# Fitting a minibinder to a Roadblock/LC7 domain

The surface this binder covers is a helix and its neighboring loops on a Roadblock/LC7 domain-containing protein from Myxococcota. Acidic side chains line one end of the helix, which runs on into alanines, a methionine and a phenylalanine. A 93-residue minibinder lays its first two helices across this patch.

The target sequence: MKRIIQERRGKRSEECAMALRYQLEYSRERGRLDALVVADDGGLLVASAGAEGLCEELGAMAQAFGQTFIPPHDLPSLEGGEIAIRPLRICGEQFYLASLGGGVARDAILERTKLGIKRILDTN

The starting binder: DDDDDDDNRRIRRQIRRLLRILQRLVRRALDRFIARGDRERLREVVELAWRVLRVVARQRRKARNSDDPRVLRRARRIARRTLNEFRADFGNQ

The two are predicted to dock like this:
């Protein structure tokens, strides 16, 4: 489904991809996260910030765990960092925002990031 | 050479498909044990799924980063074996 975002946007898909990257890097730095990704319903990365290998693993996990509520303490850590996953529905398509690490600001950063992603992908 | 490129693209697609199948099996197992309220089985699914998803994701990355068909075929073999491990424990519903 990554193709739907690109096909529906044309030239704007390049701008949207750049905007997503900037949003995730900004959010990662502000939240002191080790990794932050947006993954599609197949677990493929739409955008990511952080080390490539960690981001790909995080994306695969986000798809598998993201539609079922699991209390955070029941999720294993990755490389010592706690994982958080937020489902996103945008234009009828399912995505997942997932983070690795961070502290007390993580949840607030994730909520702001969700709003930023929605604005980028829903823009008229 | 051109045949090797086509084979490599096919193998990479197959590994991605194996990952998607694994992800669906994990989601179904999680939903089942959450619905049953079975915390012990849920913990078991989470722990195994965590390990096997990491292994298959790593094989997908290895296959993307190599042009050697032998490396790609080995990555596929490992991904398939790893998927079957999860399927044997939690795949029947």
């Amino acid at each position: 489904m990554k193709r739907i975002i690109q096909e529906r946007r044309g030239k704007r898909s390049e701008e949207c991809a750049m905007a997503l990257r900037y949003q995730l890097e900004y959010s990662r730095e502000r939240g002191r996260l080790d990794a932050l990704v947006v993954a599609d319903d197949g677990g493929l990365l739409v955008a990511s910030a952080g080390a490539e290998g960690l981001c790909e693993e995080l994306g695969a996990m986000a798809q598998a765990f993201g539609q079922t509520f699991i209390p955070p303490h029941d999720l294993p850590s990755l490389e010592g960092g706690e994982i958080a996953i937020r489902p996103l529905r945008i234009c009828g398509e399912q995505f997942y925002l997932a983070s690795l690490g961070g502290g007390v600001a993580r949840d607030a950063i994730l909520e702001r990031t969700k709003l930023g992603i929605k604005r980028i992908l829903d823009t008229n | 050479d051109d045949d090797d490129d086509d084979d490599n693209r096919r193998i990479r697609r197959q590994i991605r498909r194996l990952l998607r199948i694994l992800q669906r099996l994990v989601r179904r197992a999680l939903d089942r044990f959450i619905a049953r309220g079975d915390r012990e089985r849920l913990r078991e699914v989470v722990e195994l799924a965590w390990r096997v998803l990491r292994v298959v994701a790593r094989q997908r990355r290895k296959a993307r980063n190599s042009d050697d068909p032998r490396v790609l075929r080995r990555a596929r073999r490992i991904a398939r074996r790893t998927l079957n491990e999860f399927r044997a424990d939690f795949g029947n519903q």

None of these binders has been made or tested, and all structures and binding effects are computed. Each step makes one or two swaps in the baseline, the best design so far, and is compared with it.

## The binder's second helix

Binder R64 forms a salt bridge with target E56. Does R64N retain, exceed or fall short of the baseline's predicted binding? It retains it, and the baseline stays. The asparagine finds no lasting partner, so the bridge seems dispensable.

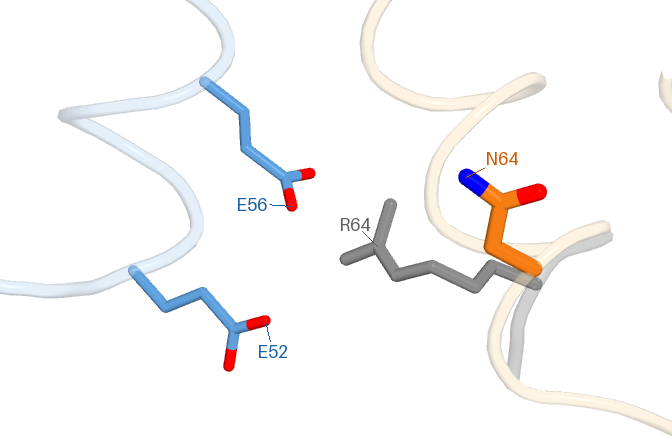
Binder swap R64N near target E52 and E56, with the old side chain gray, the new one orange and target residues blue. Throughout, dashed lines are the polar contacts of just the one model drawn; the text counts only contacts that most of the models share.

Binder R39 pairs with target D74, while binder L53 rests on target A64. What happens to predicted affinity with R39H+L53Y? It falls sharply, and no reliable bound structure emerges. Tyrosine may be too bulky against the target helix, though either swap could be responsible.

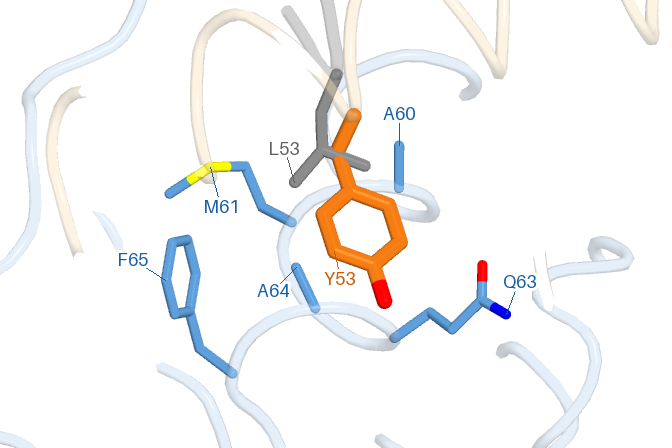
L53Y beside target A60, M61, Q63, A64 and F65.

Is R39L, changing only that partner of target D74, worth pursuing? Not for binding, which is predicted to be unchanged. Leucine makes no consistent contact, so this bridge looks optional too. That casts suspicion on L53Y in the previous step.

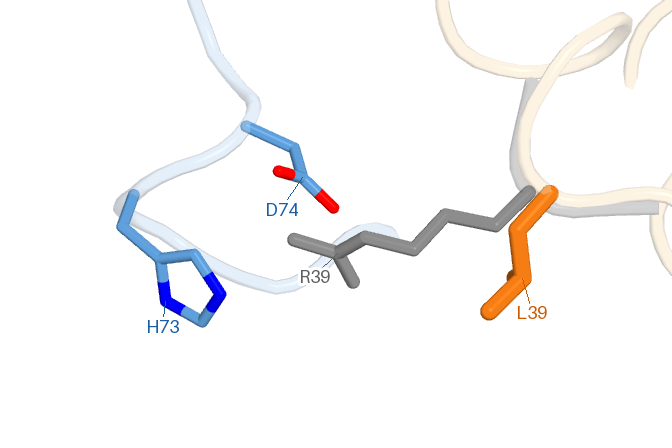
R39L near target H73 and D74.

Binder W50 lies against target M61, F65, P76, S77, L78 and I83, and binder R58 bridges to target E57. Does W50F+R58K hurt or help? It helps greatly in the prediction, and becomes the baseline. F50 keeps target M61, P76, S77 and L78, while binder A49 now meets target F65. K58 has no steady partner, and the binder's R39 bridge disappears. The smaller ring may let the helix seat better, but neither swap is tested alone.

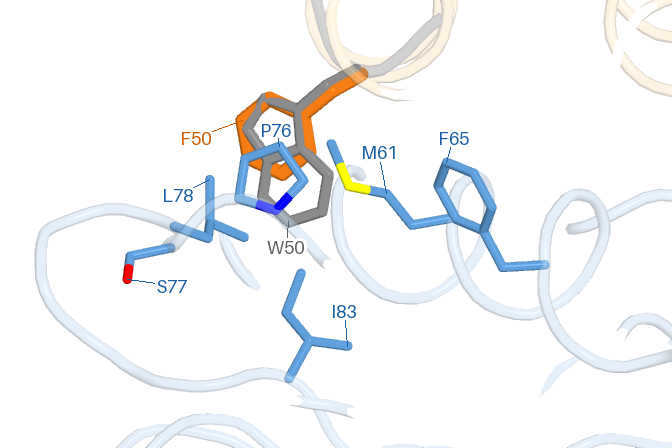
W50F among target M61, F65, P76, S77, L78 and I83.

Binder F50 now occupies that largely nonpolar pocket, and binder R64 pairs with target E52 and E56. Should F50Y+R64H count as a gain? No, it loses predicted binding. Y50 hydrogen-bonds to the backbone of target S77, but both it and binder R54 lose target L78, and H64 holds no contact. Since R64N was tolerated, the added hydroxyl is the likelier cause.

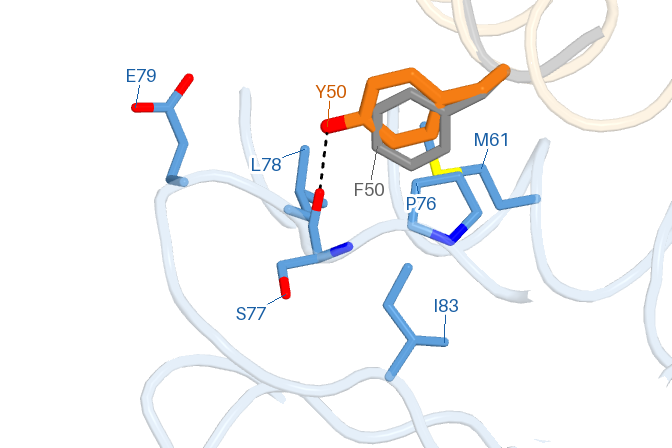
F50Y among target M61, P76, S77, L78, E79 and I83.

Binder E47 only grazes target P76. Would ordering E47F give you a better binder? No, a computationally equivalent one. The ring finds no stable contact, and binder V46 trades target P76 for I70. A hydrophobic group probably adds little without a surface to cover.

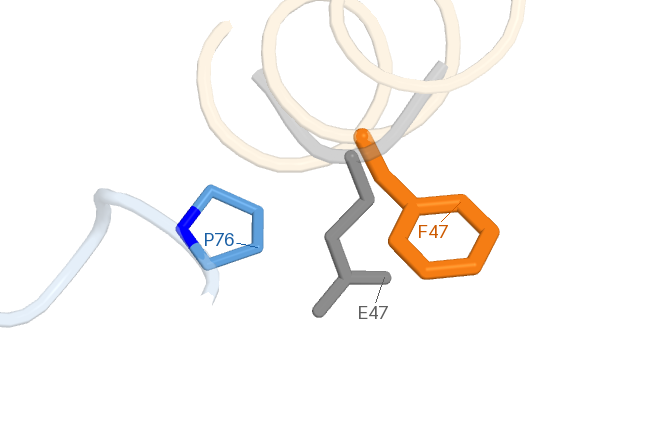
E47F near target P76.

Binder A57 sits against target E57. How does A57R compare with the baseline? Its predicted binding falls far short, with no dependable docked arrangement. Arginine might seem a natural partner for glutamate, but there is probably too little room for it here.

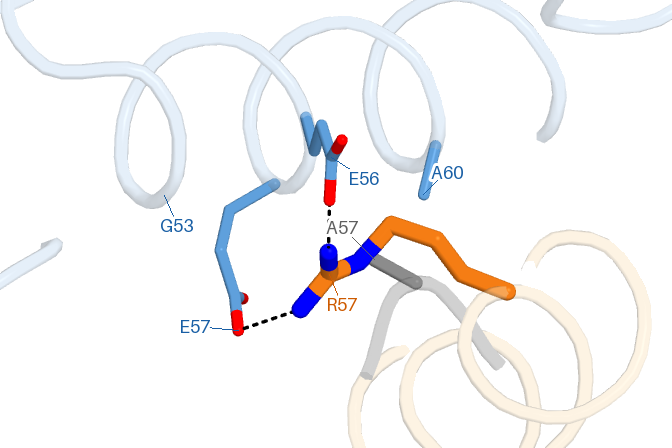
A57R facing target G53, E56, E57 and A60.

## The binder's first helix

Binder D31 hydrogen-bonds to target T68. What does D31N do to affinity? Predicted affinity rises, and the swap joins the baseline. N31 only brushes T68 in this model, while binder R27 gains a hydrogen bond to the backbone of target Q63. Removing the negative charge may free the nearby arginine, or simply suit an acidic target.

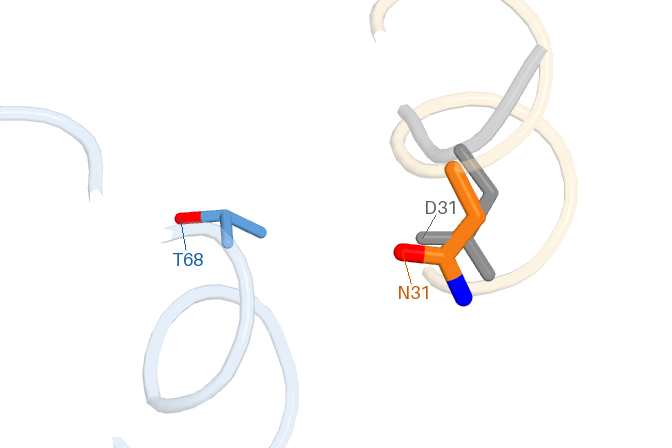
D31N beside target T68.

Binder Q23 by now makes only glancing contact with target G42, G43, A60 and Q63. Is Q23G worth pursuing? Yes, it is predicted to bind better and is carried forward. Glycine itself just skims target Q63 and A64. Binder L19, however, gains packing on target A60 and a backbone hydrogen bond to Q63, while binder I34 leaves target T68. Losing the side chain may let the helices draw closer, outweighing glycine's usual cost to helix stability.

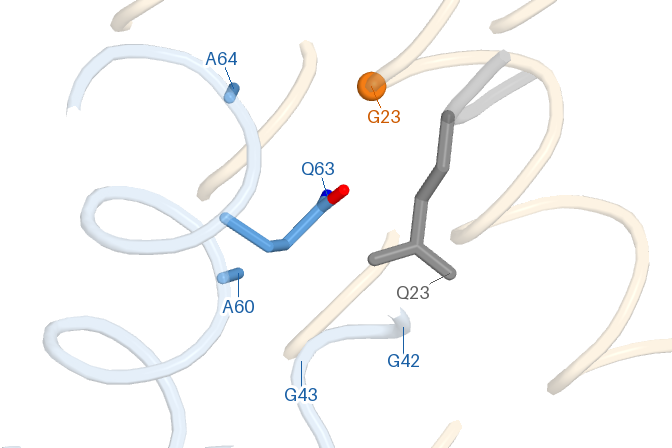
Q23G near target G42, G43, A60, Q63 and A64.

## Around the target's glutamates

Binder R61 lies along target E52, G53 and E56, forming a salt bridge with E52. Does R61P help or hurt? It badly hurts predicted binding. Proline touches only E56, and binder A49 loses target F65. Besides shedding contacts, proline probably distorts the helix, since it cannot donate a backbone hydrogen bond.

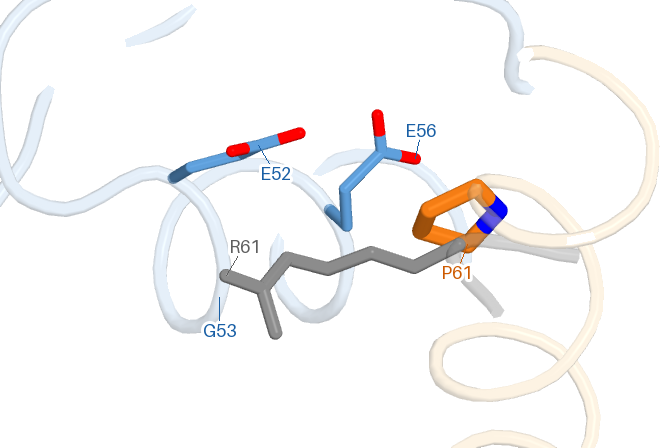
R61P near target E52, G53 and E56.

Binder R54 packs against target E57, M61 and L78 and pairs with E57 and E79. Is R54K a gain-of-binding variant? No, it is modelled as neutral. Lysine keeps the packing but neither bridge. Elsewhere, binder R61 loses its bridge to target E52, and binder R27 gains a hydrogen bond to target Y96. The long aliphatic stem may matter more than those particular ion pairs.

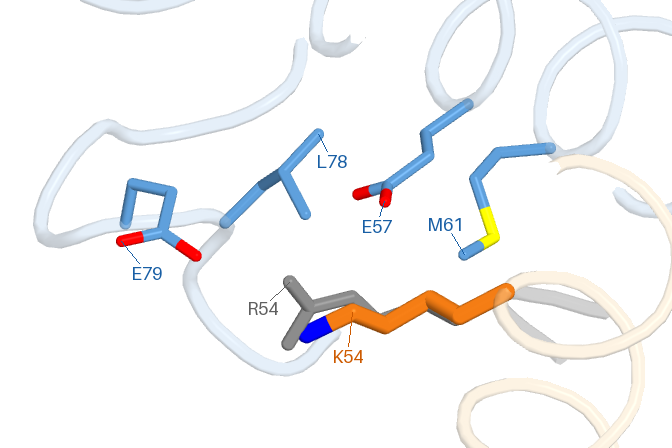
R54K among target E57, M61, L78 and E79.

Binder V26 rests on target A64, and binder R54 still spans target E57, M61, L78 and E79. Would V26F+R54Y be a better binder to order? No, a much worse one by prediction, with no trustworthy binding geometry. Either ring could crowd the interface, and their effects cannot be separated.

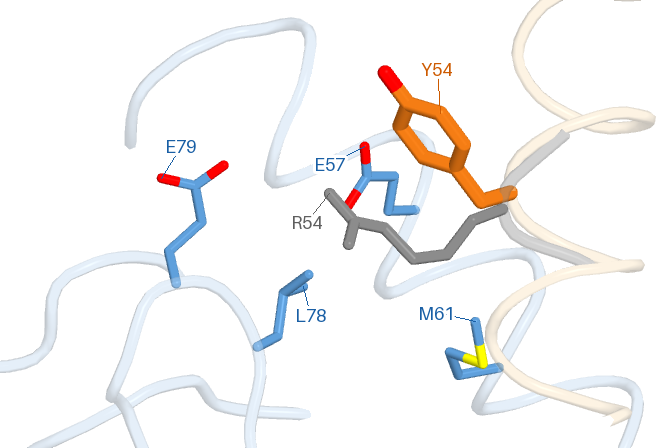
R54Y among target E57, M61, L78 and E79.

Binder N65 is just within reach of target E52. Does N65K exceed the baseline's predicted binding? It only matches it and is not kept. Lysine does form a salt bridge with E52, but at the rim, water probably competes well for both charges.

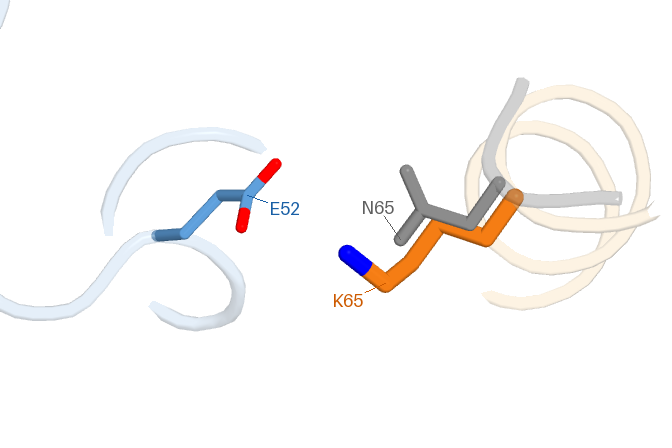
N65K near target E52.

Binder L19 contacts target A60 and Q63, while binder R54 bridges target E57 and E79. Where does affinity go with L19V+R54E? The prediction drops steeply, and the binder has no convincing placement. Glutamate would likely repel those two acids, though the shorter valine may also cost packing.

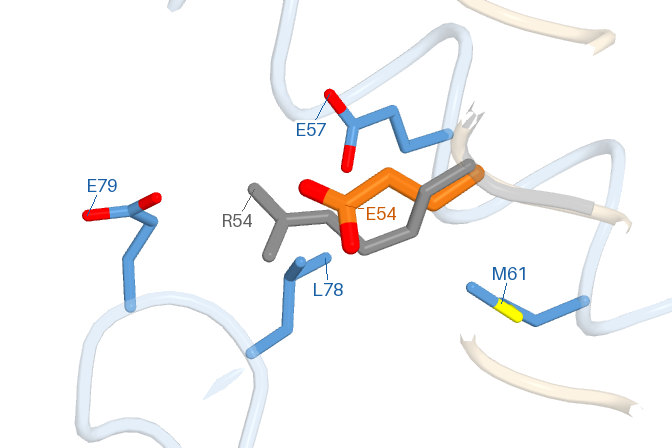
R54E near target E57, M61, L78 and E79, with the variant laid onto the earlier design's pose.

## Binder positions 53, 57 and 64

Binder A57 touches target E57, and binder R64 pairs with target E52 and E56. Is A57H+R64L worth taking further? No, it is expected to bind far worse. H57 contacts target E56 and E57, L64 has no steady partner, and binder R61 loses its E52 bridge and its packing on G53 and E56. Histidine may wedge the helices apart, echoing A57R, although it is not tested alone.

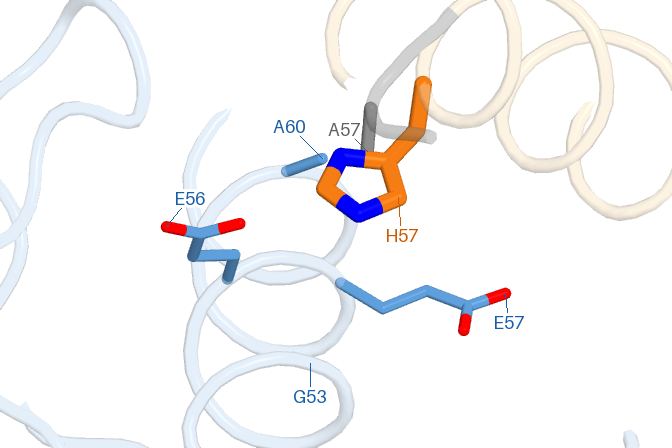
A57H facing target G53, E56, E57 and A60.

Binder R64 still holds its bridges to target E52 and E56. Does R64I alone hurt or help? Neither, according to the prediction. Isoleucine makes no lasting contact, and tolerance of this leucine-like residue points further toward A57H in the previous step.

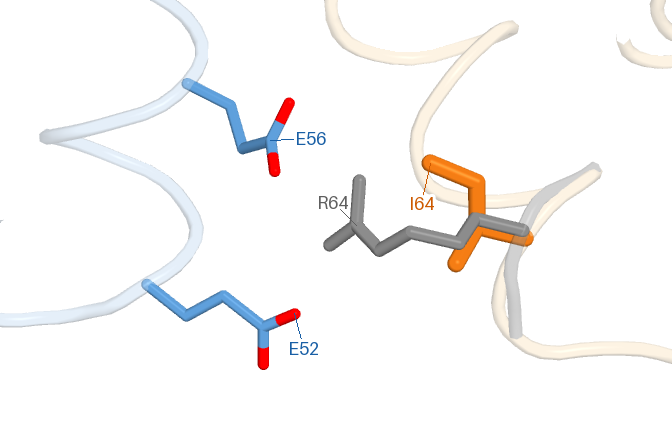
R64I near target E52 and E56.

Should R64T, replacing the same partner of target E52 and E56, be considered a gain? No, computed binding is neutral and the baseline stands. Threonine stays clear of the target, while binder K58 comes to rest on target E57. Position 64 appears indifferent to polarity.

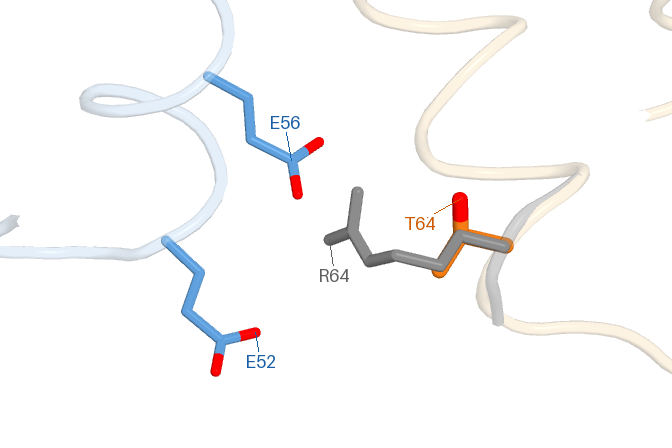
R64T near target E52 and E56.

Binder L53 packs against target M61, A64 and F65, and binder A57 against target E57. Would ordering L53M+A57L improve on the baseline? No, it is predicted to be a worse binder. Both new residues reach target A60, but position 53 loses target F65, as does binder V46. Binder L19 and R27 lose their hydrogen bonds to target Q63. New contacts, including binder R20 with Q63 and F50 with F65, apparently do not compensate. Either swap could be shifting the fit.

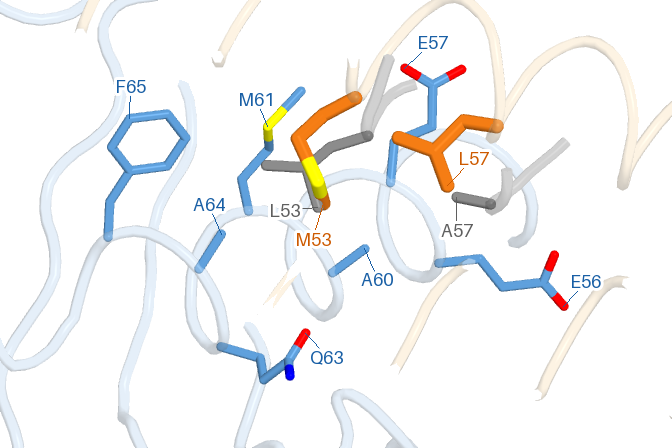
L53M+A57L against target E56, E57, A60, M61, Q63, A64 and F65.

## What this target wants

The best design carries Q23G+D31N+W50F+R58K and is predicted to bind far better than the start, with a confidently modelled interface.

Its sequence: DDDDDDDNRRIRRQIRRLLRILGRLVRRALNRFIARGDRERLREVVELAFRVLRVVAKQRRKARNSDDPRVLRRARRIARRTLNEFRADFGNQ

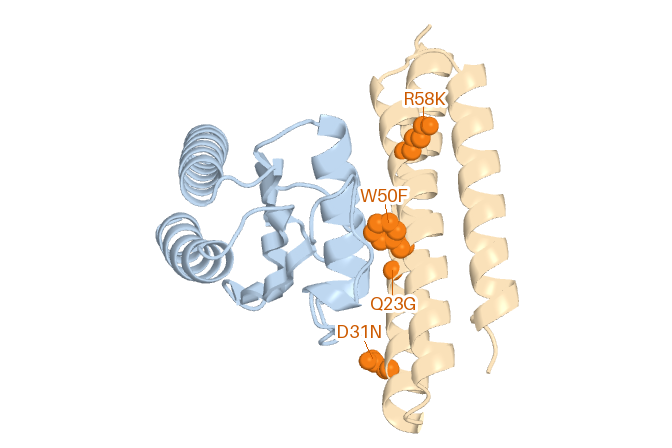
The final complex, with the target pale blue, the binder pale orange and side chains that differ from the start as orange spheres.

The predictions favor a snug nonpolar center. Binder L19, V26, L30, V46, A49 and L53 cover target A60, M61, A64, F65 and I70. Phenylalanine at binder position 50, introduced together with K58, fits against target M61, P76 and L78.

Where the helices approach closely, the models prefer small binder residues: glycine at 23 and alanine at 57. They also prefer neutral asparagine at 31, which hydrogen-bonds to target T68 in the final model. Facing the target's glutamates, they favor a long, positive side chain at 54, either arginine or lysine, and keeping R61. The salt bridges from binder positions 39, 64 and 65 make little predicted difference.

The predictions argue against enlarging binder position 57 or placing proline at 61. Tyrosine at 50, 53 or 54, phenylalanine at 26 and glutamate at 54 also look risky, though each appears only alongside another swap.